The target is coenzyme PQQ synthesis protein D (PqqD) from Actinomycetes.

Target sequence: MILALADGVSFRQTNTGLVMLFNRVSGIMYELNETAAEIAKIVADGATRLDELVDRMCVAFDGDSALIGEDTRRFVSDFIKLGIVTAREGED

Starting antibody Fv, numbered sequentially along each chain: VH: QVQLVQSGAEVKKPGSSVKVSCEASGVTFDTGYSSWVRQAPGQGLEWMGGIAPIYGTANYAQKFQGRVTITADGLTSTVYMELSRLRSEDTAVYFCARGDHGDFIPVHLYPIWGQGTMVTVSA VL: DIQMTQSPSSLSASVGDRVTITCRASQSDDFAMNWYQQKPGKAPSLLIFSDYRLHSGVPSRFSGSGSGTDFTLTISSLQPEDFATYYCQQTDFSTVTFGQGTKVEIK

Predicted starting complex, target first:
């Protein structure tokens, strides 16, 4: 599974310093918590395999790798439901 | 579900300041973007500003720049609005408003509102 | 900042009537138009978001439409509980603007 930001979705920083995602198709901005922001940052930098994303999240955060992986997959599912991230078939 | 509970009604003299609180219940360590909207008697809704508690930074409507200060305490999940140099025109109900809790809180979309705080400014 | 002009400022209608409220933005952008209902003495409540999407629990007689600078809220069959003031709302990147409101009175 290869992940990318959906067309029309961007990282935004307000003049107050808030870092968020803007989906210009829906017109909705979302404030991201720390975990969601790291996922979005990684995927925004380029198309990313889901297993690579999980590995990078385990490096970025302290804790049980199995729990971090489960949370990462949950966030990715929610990003897809919100139309923020697209998924396509790849080598995984 | 998030519920917002605001501090009680205030009666103030011109030239003074008022500080209204807005506590989010049903969440712990809430960091959601929160806004303040006021409504003078018989008038429409007027956005004053908001704060992103994660970054501790606020933005304000140009009309209120320099008179309003919005702050947050993430430990108590409470947002505050202080309006200074009060005038009779500041008599209004002051609402706090925000998105519901979760990993993805919409900014500038307000499904959740406080009950409102009446602030009366009179000599 | 975006300026929002609602029309009409007030209207009277009978139960069962189709009611249309319009909102015009001073400039077009990609940000959503949202709609709120406010009953006397109460806080506003979210009605429609993302131009046309119904908030949870909102009856299907409410609908939103429009694009660019012109947006419409429609109540297909007015009910007695729909007596309220309606506000449109849009944002730019950092600020929020509400329309001046439309008061709907039931005859």
């Amino acid at each position: 599974m290869i992940l990318a930001l959906a067309d029309g979705v961007s990282f935004r920083q307000t003049n107050t310093g808030l870092v968020m995602l803007f989906n210009r198709v829906s017109g909705i901005m979302y404030e991201l918590n720390e975990t969601a922001a790291e996922i979005a940052k990684i995927v925004a930098d380029g198309a990313t395999r889901l297993d690579e994303l999980v590995d990078r999240m385990c490096v970025a955060f302290d804790g049980d790798s199995a729990l971090i992986g489960e949370d990462t997959r949950r966030f990715v599912s929610d990003f897809i439901k919100l139309g923020i991230v697209t998924a396509r078939e790849g080598e995984d | 579900q998030v519920q917002l509970v605001q501090s009680g009604a205030e009666v103030k003299k011109p030239g003074s300041s008022v500080k209204v609180s807005c506590e989010a219940s049903g969440v712990t360590f809430d960091t959601g973007y929160s806004s303040w909207v006021r409504q003078a008697p018989g008038q429409g809704l007027e956005w004053m500003g908001g704060i992103a508690p994660i970054y501790g930074t606020a933005n304000y409507a140009q009309k209120f720049q320099g008179r309003v200060t919005i702050t947050a305490d993430g430990l108590t999940s409470t947002v505050y609005m202080e309006l200074s140099r009060l005038r009779s025109e500041d008599t209004a109900v002051y609402f706090c408003a925000r998105g519901d809790h979760g990993d993805f809180i919409p900014v500038h979309l307000y499904p959740i509102w406080g009950q409102g705080t009446m602030v009366t400014v009179s000599a | 900042d975006i300026q929002m002009t609602q029309s009409p400022s007030s209207l009277s209608a009978s139960v069962g009537d189709r009611v249309t409220i319009t909102c015009r933005a001073s400039q077009s952008d990609d940000f959503a138009m949202n709609w709120y209902q406010q009953k006397p003495g109460k806080a506003p409540s979210l009605l429609i978001f993302s131009d046309y999407r119904l908030h949870s629990g909102v009856p299907s007689r409410f609908s939103g439409s429009g694009s660019g600078t012109d947006f419409t809220l429609t109540i297909s069959s007015l009910q007695p509980e729909d007596f309220a003031t309606y506000y449109c709302q849009q944002t730019d990147f950092s600020t929020v603007t509400f329309g001046q409101g439309t008061k709907v009175e039931i005859k």

The structures and binding outcomes described here are computational predictions, not experimental measurements.

## Mutant 1: VH 104

VH p.Phe104Asp ranks lower than the starting design. It replaces an aromatic ring in CDR-H3 with a carboxylate, but neither antibody is placed reliably on PqqD, so no contact can explain the drop.

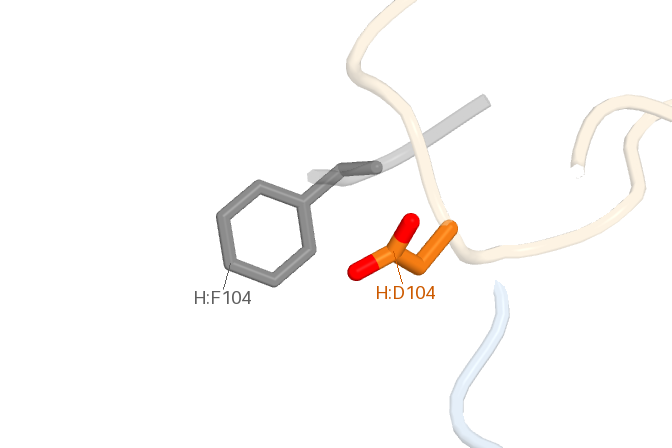
VH p.Phe104Asp, with the earlier binder laid onto the mutant's pose, the old side chain gray and the new one orange; target residues, blue in the close-ups, are here too distant to draw. Here and below, any dashes link polar atoms that lie close in one sampled model; some don't hold up in repeat predictions, and the text doesn't count them.

## Mutant 2: VH 55, 58 and 105

VH p.Tyr55Trp/p.Ala58Leu/p.Ile105Trp is disfavored by the calculation relative to the start. All three substitutions add bulk, the first two in CDR-H2 and the third in CDR-H3. The binding mode remains uncertain, and the cost cannot be assigned to any one of them.

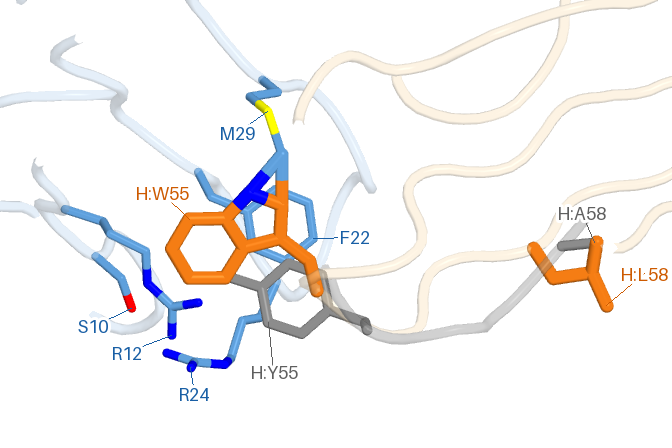
VH p.Tyr55Trp/p.Ala58Leu near target Ser10, Arg12, Phe22, Arg24 and Met29, with the earlier binder laid onto the mutant's pose.

## Mutant 3: VH 32 and 103, VL 30

Combining VH p.Gly32Ser/p.Asp103Leu with VL p.Asp30Phe is predicted to impair binding. CDR-H1 loses a glycine, while CDR-H3 and CDR-L1 each trade an acid for a hydrophobic side chain. There is no dependable complex to interpret, and the starting design stays.

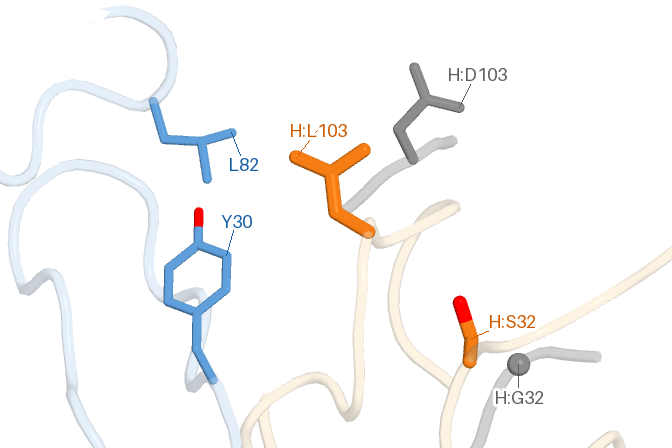
VH p.Gly32Ser/p.Asp103Leu with target Tyr30 and Leu82, the earlier binder superposed on the mutant's pose.

## Mutant 4: VH 55

With VH p.Tyr55Phe, the antibody is less likely to bind, by the model. Only a hydroxyl is removed from CDR-H2, which suggests that this group is useful, although the binding mode is too uncertain to identify a partner for it.

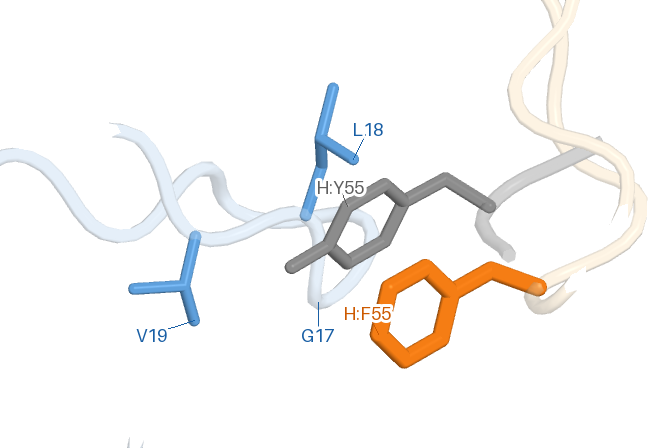
VH p.Tyr55Phe beside target Gly17, Leu18 and Val19.

## Mutant 5: VH 104

VH p.Phe104Asn is predicted to weaken binding, again without a trustworthy structure. A neutral amide and an acid have now both fallen short of phenylalanine here, so lost hydrophobic character is a more plausible cause than charge alone.

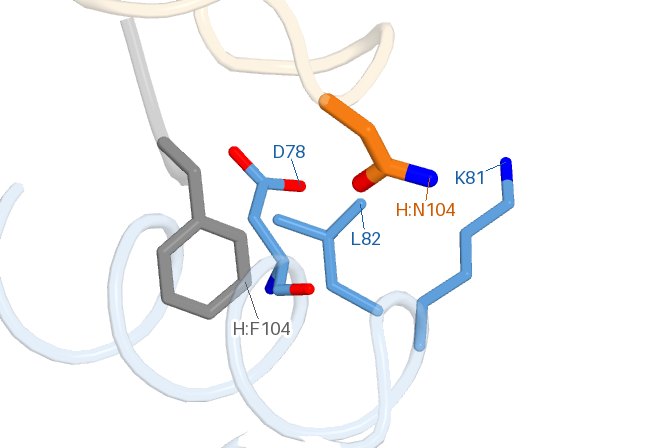
VH p.Phe104Asn near target Asp78, Lys81 and Leu82, with the earlier binder laid onto the mutant's pose.

## Mutant 6: VH 54

VH p.Ile54Val ranks about level with the start and is not kept. It shortens a CDR-H2 side chain by one carbon while preserving its branching, and the antibody's position on the target remains unresolved.

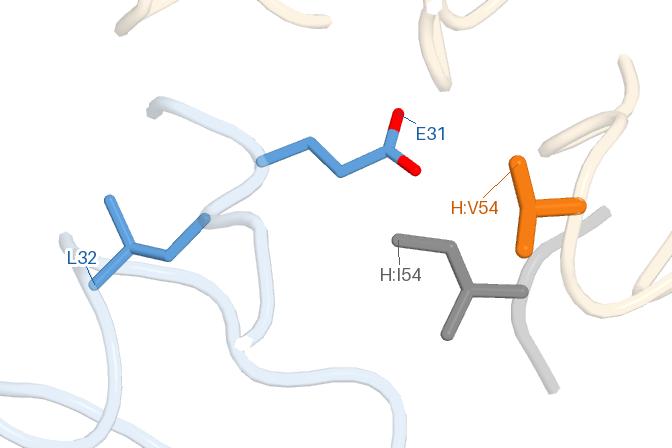
VH p.Ile54Val with target Glu31 and Leu32.

## Mutant 7: VH 105

VH p.Ile105Val is predicted to improve binding and becomes the best design so far. The model now settles on a binding mode, in which the main chain of VH Val105 hydrogen-bonds to the main chain of target Glu31, setting CDR-H3 against a strand of PqqD.

Isoleucine and valine are both beta-branched and suit an extended backbone, and either could in principle make this bond. The smaller side chain may simply be easier to accommodate, but there is no reliable earlier structure to check that against.

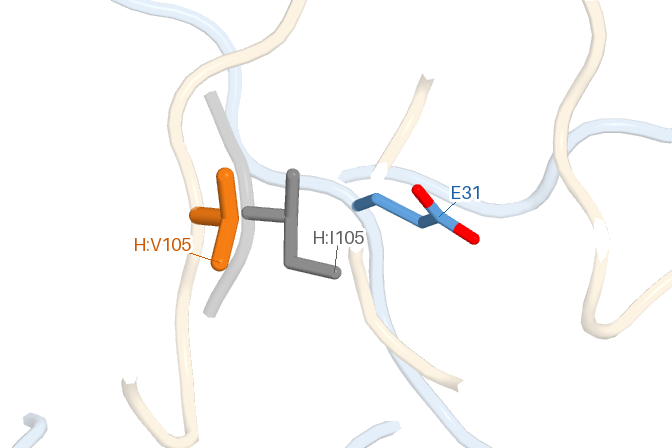
VH p.Ile105Val beside target Glu31.

## Mutant 8: VL 30

VL p.Asp30Ala leaves predicted binding essentially unchanged and is not carried forward. The CDR-L1 aspartate rests against target Phe22 and Arg24 and forms a salt bridge with the arginine. Alanine keeps the packing without the bridge, and VL Thr91 picks up contact with target Met29. Either the charge pair contributes little, as is common on protein surfaces, or the new contact offsets its loss.

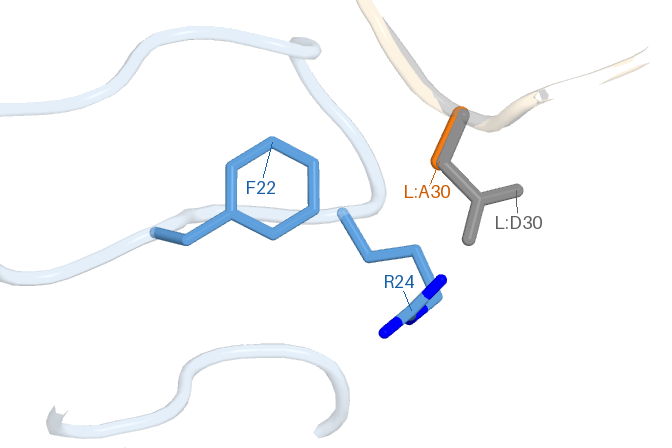
VL p.Asp30Ala with target Phe22 and Arg24.

## Mutant 9: VH 31 and 55, VL 31

VH p.Thr31Ser/p.Tyr55Phe together with VL p.Phe31Asn ranks far lower than the best design so far, and the model can no longer place the antibody with confidence.

Beforehand, VH Thr31 only grazes target Glu31 and Asn33. VH Tyr55 lies against target Leu18, Val19 and Leu32 and hydrogen-bonds to the backbone of that last residue, which a phenylalanine side chain cannot do. VL Phe31 covers target Phe22 and Met29, a nonpolar patch poorly suited to asparagine. The aromatic positions are the likelier causes, and VH p.Tyr55Phe is also disfavored alone in mutant 4, but their shares here cannot be separated.

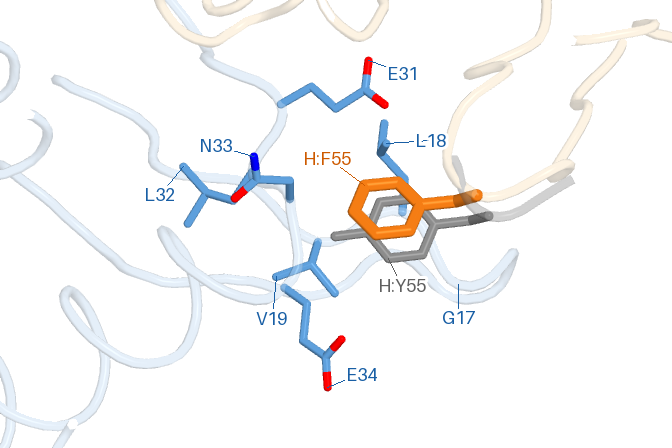
VH p.Tyr55Phe, with the mutant laid onto the earlier design's pose, near target Gly17 to Val19 and Glu31 to Glu34.

## Mutant 10: VH 104

VH p.Phe104Ile is favored by the calculation and joins VH Val105 in the best design so far. Phenylalanine contacts target Leu32 and the helical residues Ala36, Phe75, Asp78, Phe79 and Leu82. Isoleucine retains target Leu32, Phe79 and Leu82 and adds Tyr30, leaning toward the strand side of this largely hydrophobic site.

Its neighbor VH Asp103 gains packing and a main-chain hydrogen bond with target Asn33 and is no longer close to the like charge of target Asp78. VH Thr57 gains a hydrogen bond to target Thr16, while VL Phe93 loses contact with target Met20. A reasonable inference is that a compact, beta-branched hydrophobe lets the loop seat better while supplying the nonpolar surface that aspartate and asparagine lack.

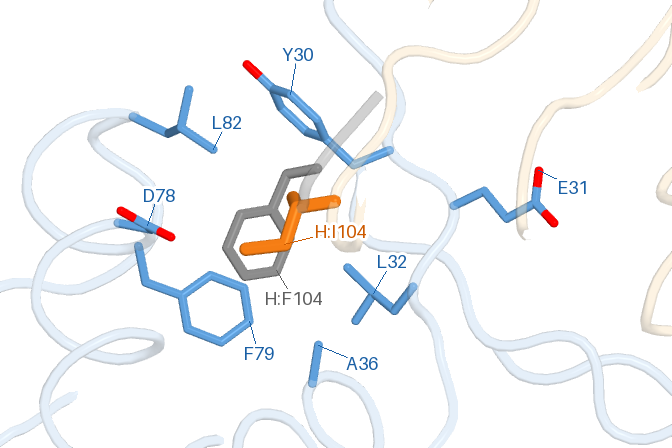
VH p.Phe104Ile among target Tyr30, Leu32, Ala36, Asp78, Phe79 and Leu82.

## Mutant 11: VH 103

VH p.Asp103Gly is predicted to weaken binding greatly, and the mutant has no well-defined placement. Besides its main-chain bond to target Asn33, the aspartate makes a further hydrogen bond to that residue, touches target Asn33 and Phe75, and pairs with the charge of target Arg74. Glycine removes the side chain and frees the backbone, and either effect could unsettle the loop in this background. The substitution is not kept.

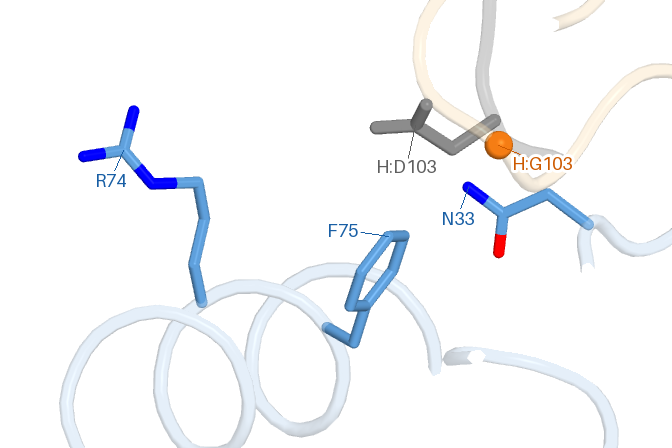
VH p.Asp103Gly with target Asn33, Arg74 and Phe75.

## Mutant 12: VH 57 and 106, VL 93

VH p.Thr57Ile/p.Pro106Ala with VL p.Phe93Tyr ranks lower, so the best design so far stands. VH Ile57 exchanges the threonine's hydrogen bond to target Thr16 for packing against target Thr16 and Leu18. VH Pro106 lies on target Ile28 and Tyr30, whereas alanine reaches only the tyrosine and restrains the loop less.

In CDR-L3, VL Tyr93 keeps contact with target Arg12 and Met29 and adds a hydrogen bond to the arginine, but leaves target Phe22. Every position gives something up, and none can be singled out.

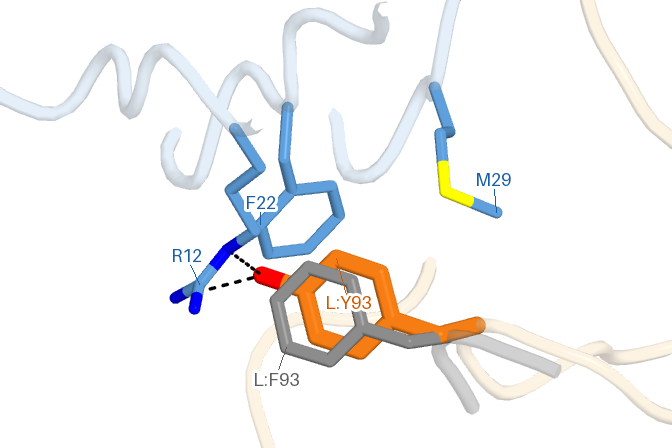
VL p.Phe93Tyr with target Arg12, Phe22 and Met29.

## Mutant 13: VL 92

By the model, VL p.Asp92Tyr is much less likely to bind, and it is dropped. The aspartate only brushes target Met29, yet the mutant loses its reliable placement, so the contacts do not explain the size of the effect. A large ring might disturb the shape of CDR-L3, but that is conjecture.

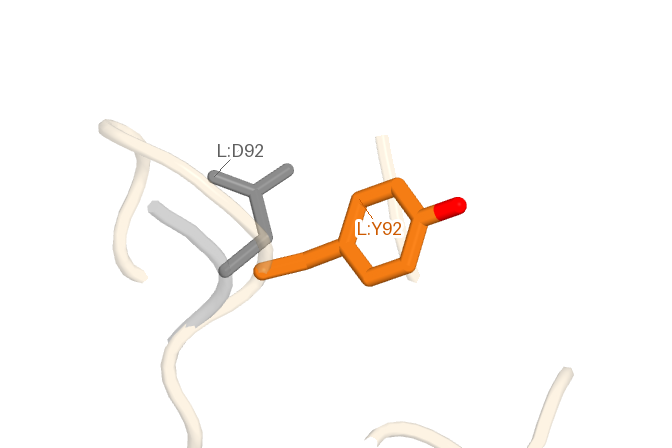
VL p.Asp92Tyr, with the mutant laid onto the earlier design's pose and no target residue near enough to draw.

## Mutant 14: VH 55 and 104, VL 30

VH p.Tyr55Arg/p.Ile104Leu plus VL p.Asp30Asn is strongly disfavored by the calculation and is not kept. VH Arg55 still touches target Leu18, but hydrogen-bonds to the backbone of target Gly17 instead of Leu32. VH Leu104 keeps target Phe79 and Leu82 and gains Phe75 while losing the strand residues Tyr30 and Leu32. VL Asn30 sits against target Phe22 and Arg24, as the aspartate does.

Hydrogen bonds also disappear elsewhere: VH Tyr33 to target Glu31, VH Thr57 to target Thr16, and the main-chain bond of VH Asp103 to target Asn33. The pattern suggests that VH loosens its hold along the strand, although no single substitution is isolated.

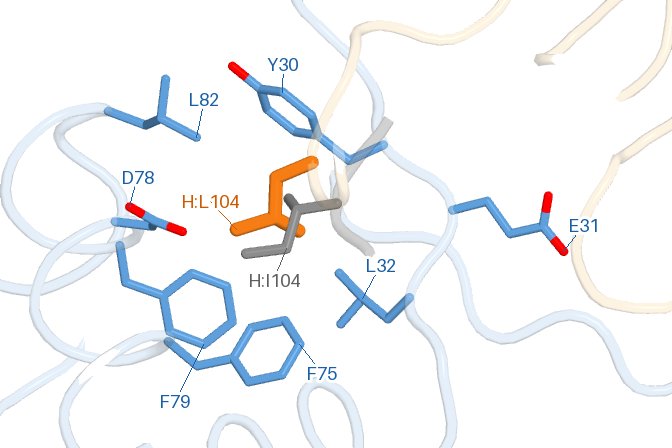
VH p.Ile104Leu among target Tyr30, Leu32, Phe75, Phe79 and Leu82.

## Mutant 15: VH 103 and 107, VL 94

VH p.Asp103Gly/p.Val107Leu with VL p.Ser94Leu is predicted to strengthen binding greatly, and all three enter the best design so far. VH Gly103 gives up the aspartate's side-chain interactions, including the salt bridge to target Arg74, but keeps the main-chain bond to target Asn33. VH Leu107 preserves the valine's main-chain bond and packing with target Met29 while losing contact with target Tyr30 and Glu31.

VL Ser94 has no persistent contact, whereas leucine reaches lightly toward target Thr14, Leu18 and Met20, a mostly nonpolar surface. Next to it, VL Phe93 exchanges target Phe22 for Met20.

Since the same glycine alone ranks far lower in mutant 11, its effect appears to depend on context. One or both leucines may stabilize the binding mode enough to make the aspartate dispensable. The modest new contacts do not fully account for so large a gain.

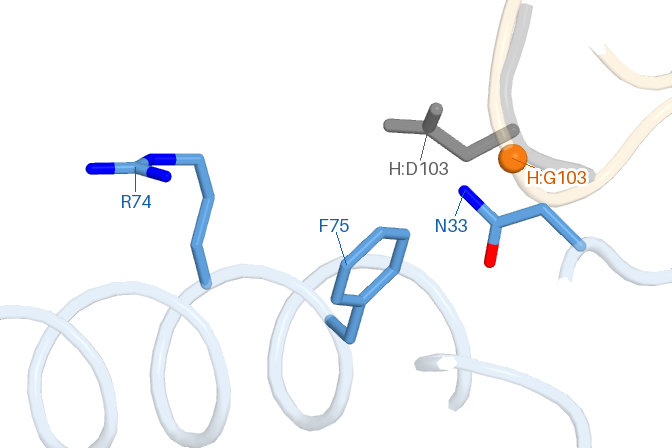
VH p.Asp103Gly beside target Asn33, Arg74 and Phe75.

## Mutant 16: VH 31

VH p.Thr31Ser makes little difference to the ranking and is not adopted. The CDR-H1 threonine leans on target Glu31 and Asn33, while serine only skims the asparagine. The packing afforded by the extra methyl group therefore seems to matter little.

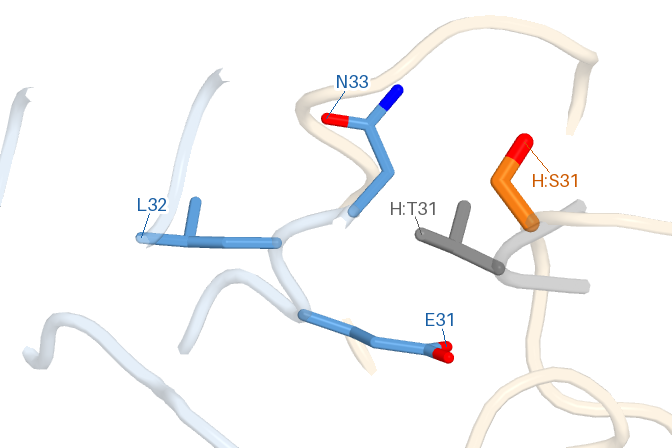
VH p.Thr31Ser with target Glu31, Leu32 and Asn33.

## The resulting design

The best design overall is mutant 15, which ranks far higher than the start and has a confidently predicted interface. It carries VH p.Asp103Gly/p.Phe104Ile/p.Ile105Val/p.Val107Leu and VL p.Ser94Leu.

Final sequence: VH: QVQLVQSGAEVKKPGSSVKVSCEASGVTFDTGYSSWVRQAPGQGLEWMGGIAPIYGTANYAQKFQGRVTITADGLTSTVYMELSRLRSEDTAVYFCARGDHGGIVPLHLYPIWGQGTMVTVSA VL: DIQMTQSPSSLSASVGDRVTITCRASQSDDFAMNWYQQKPGKAPSLLIFSDYRLHSGVPSRFSGSGSGTDFTLTISSLQPEDFATYYCQQTDFLTVTFGQGTKVEIK

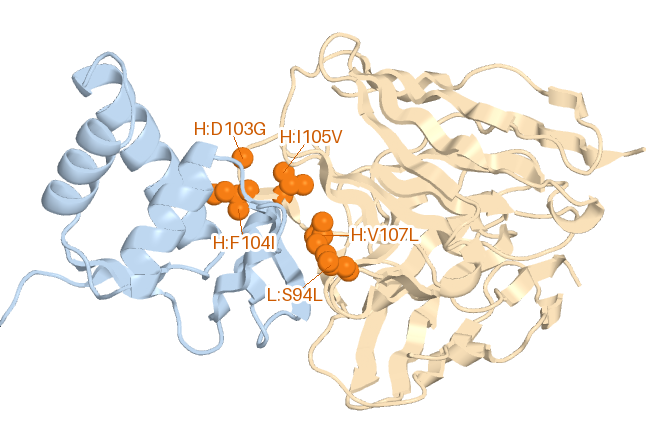
The whole final complex, with the target pale blue, the binder pale orange and the side chains that differ from the start as orange spheres.

## What PqqD wants from a binder

The predictions favor a CDR-H3 that runs along the target's backbone, with VH 103, 105 and 107 making main-chain hydrogen bonds to target Asn33, Glu31 and Met29, respectively. Valine is preferred to isoleucine at VH 105. At VH 104 the preference is for isoleucine, a compact hydrophobe that spans target Tyr30 and Leu32 on the strand and Phe75, Phe79 and Leu82 on the helix. VH Pro106 covers target Ile28 and Tyr30. Glycine at VH 103 and leucines at VH 107 and VL 94 are supported only as a set.

Around this core, the modelled interface uses hydroxyl-bearing side chains in CDR-H2: VH Tyr55 rests on target Gly17 and Leu18 and bonds to the backbone of target Leu32, and VH Thr57 bonds to target Thr16. The aromatic rings of VL Phe31 and Phe93 both meet target Met29, while VL Ala32 and Ser50 hydrogen-bond to the target backbone at Gly27 and Ser26. The charge at VL 30 and the methyl group at VH 31 appear optional.

The calculations argue against small polar residues at VH 104, removal of the VH Tyr55 hydroxyl, tyrosine at VL 92, and glycine at VH 103 on its own. Every mutant that replaces VH Tyr55 ranks lower, although most carry other substitutions too, so the predictions favor keeping that tyrosine.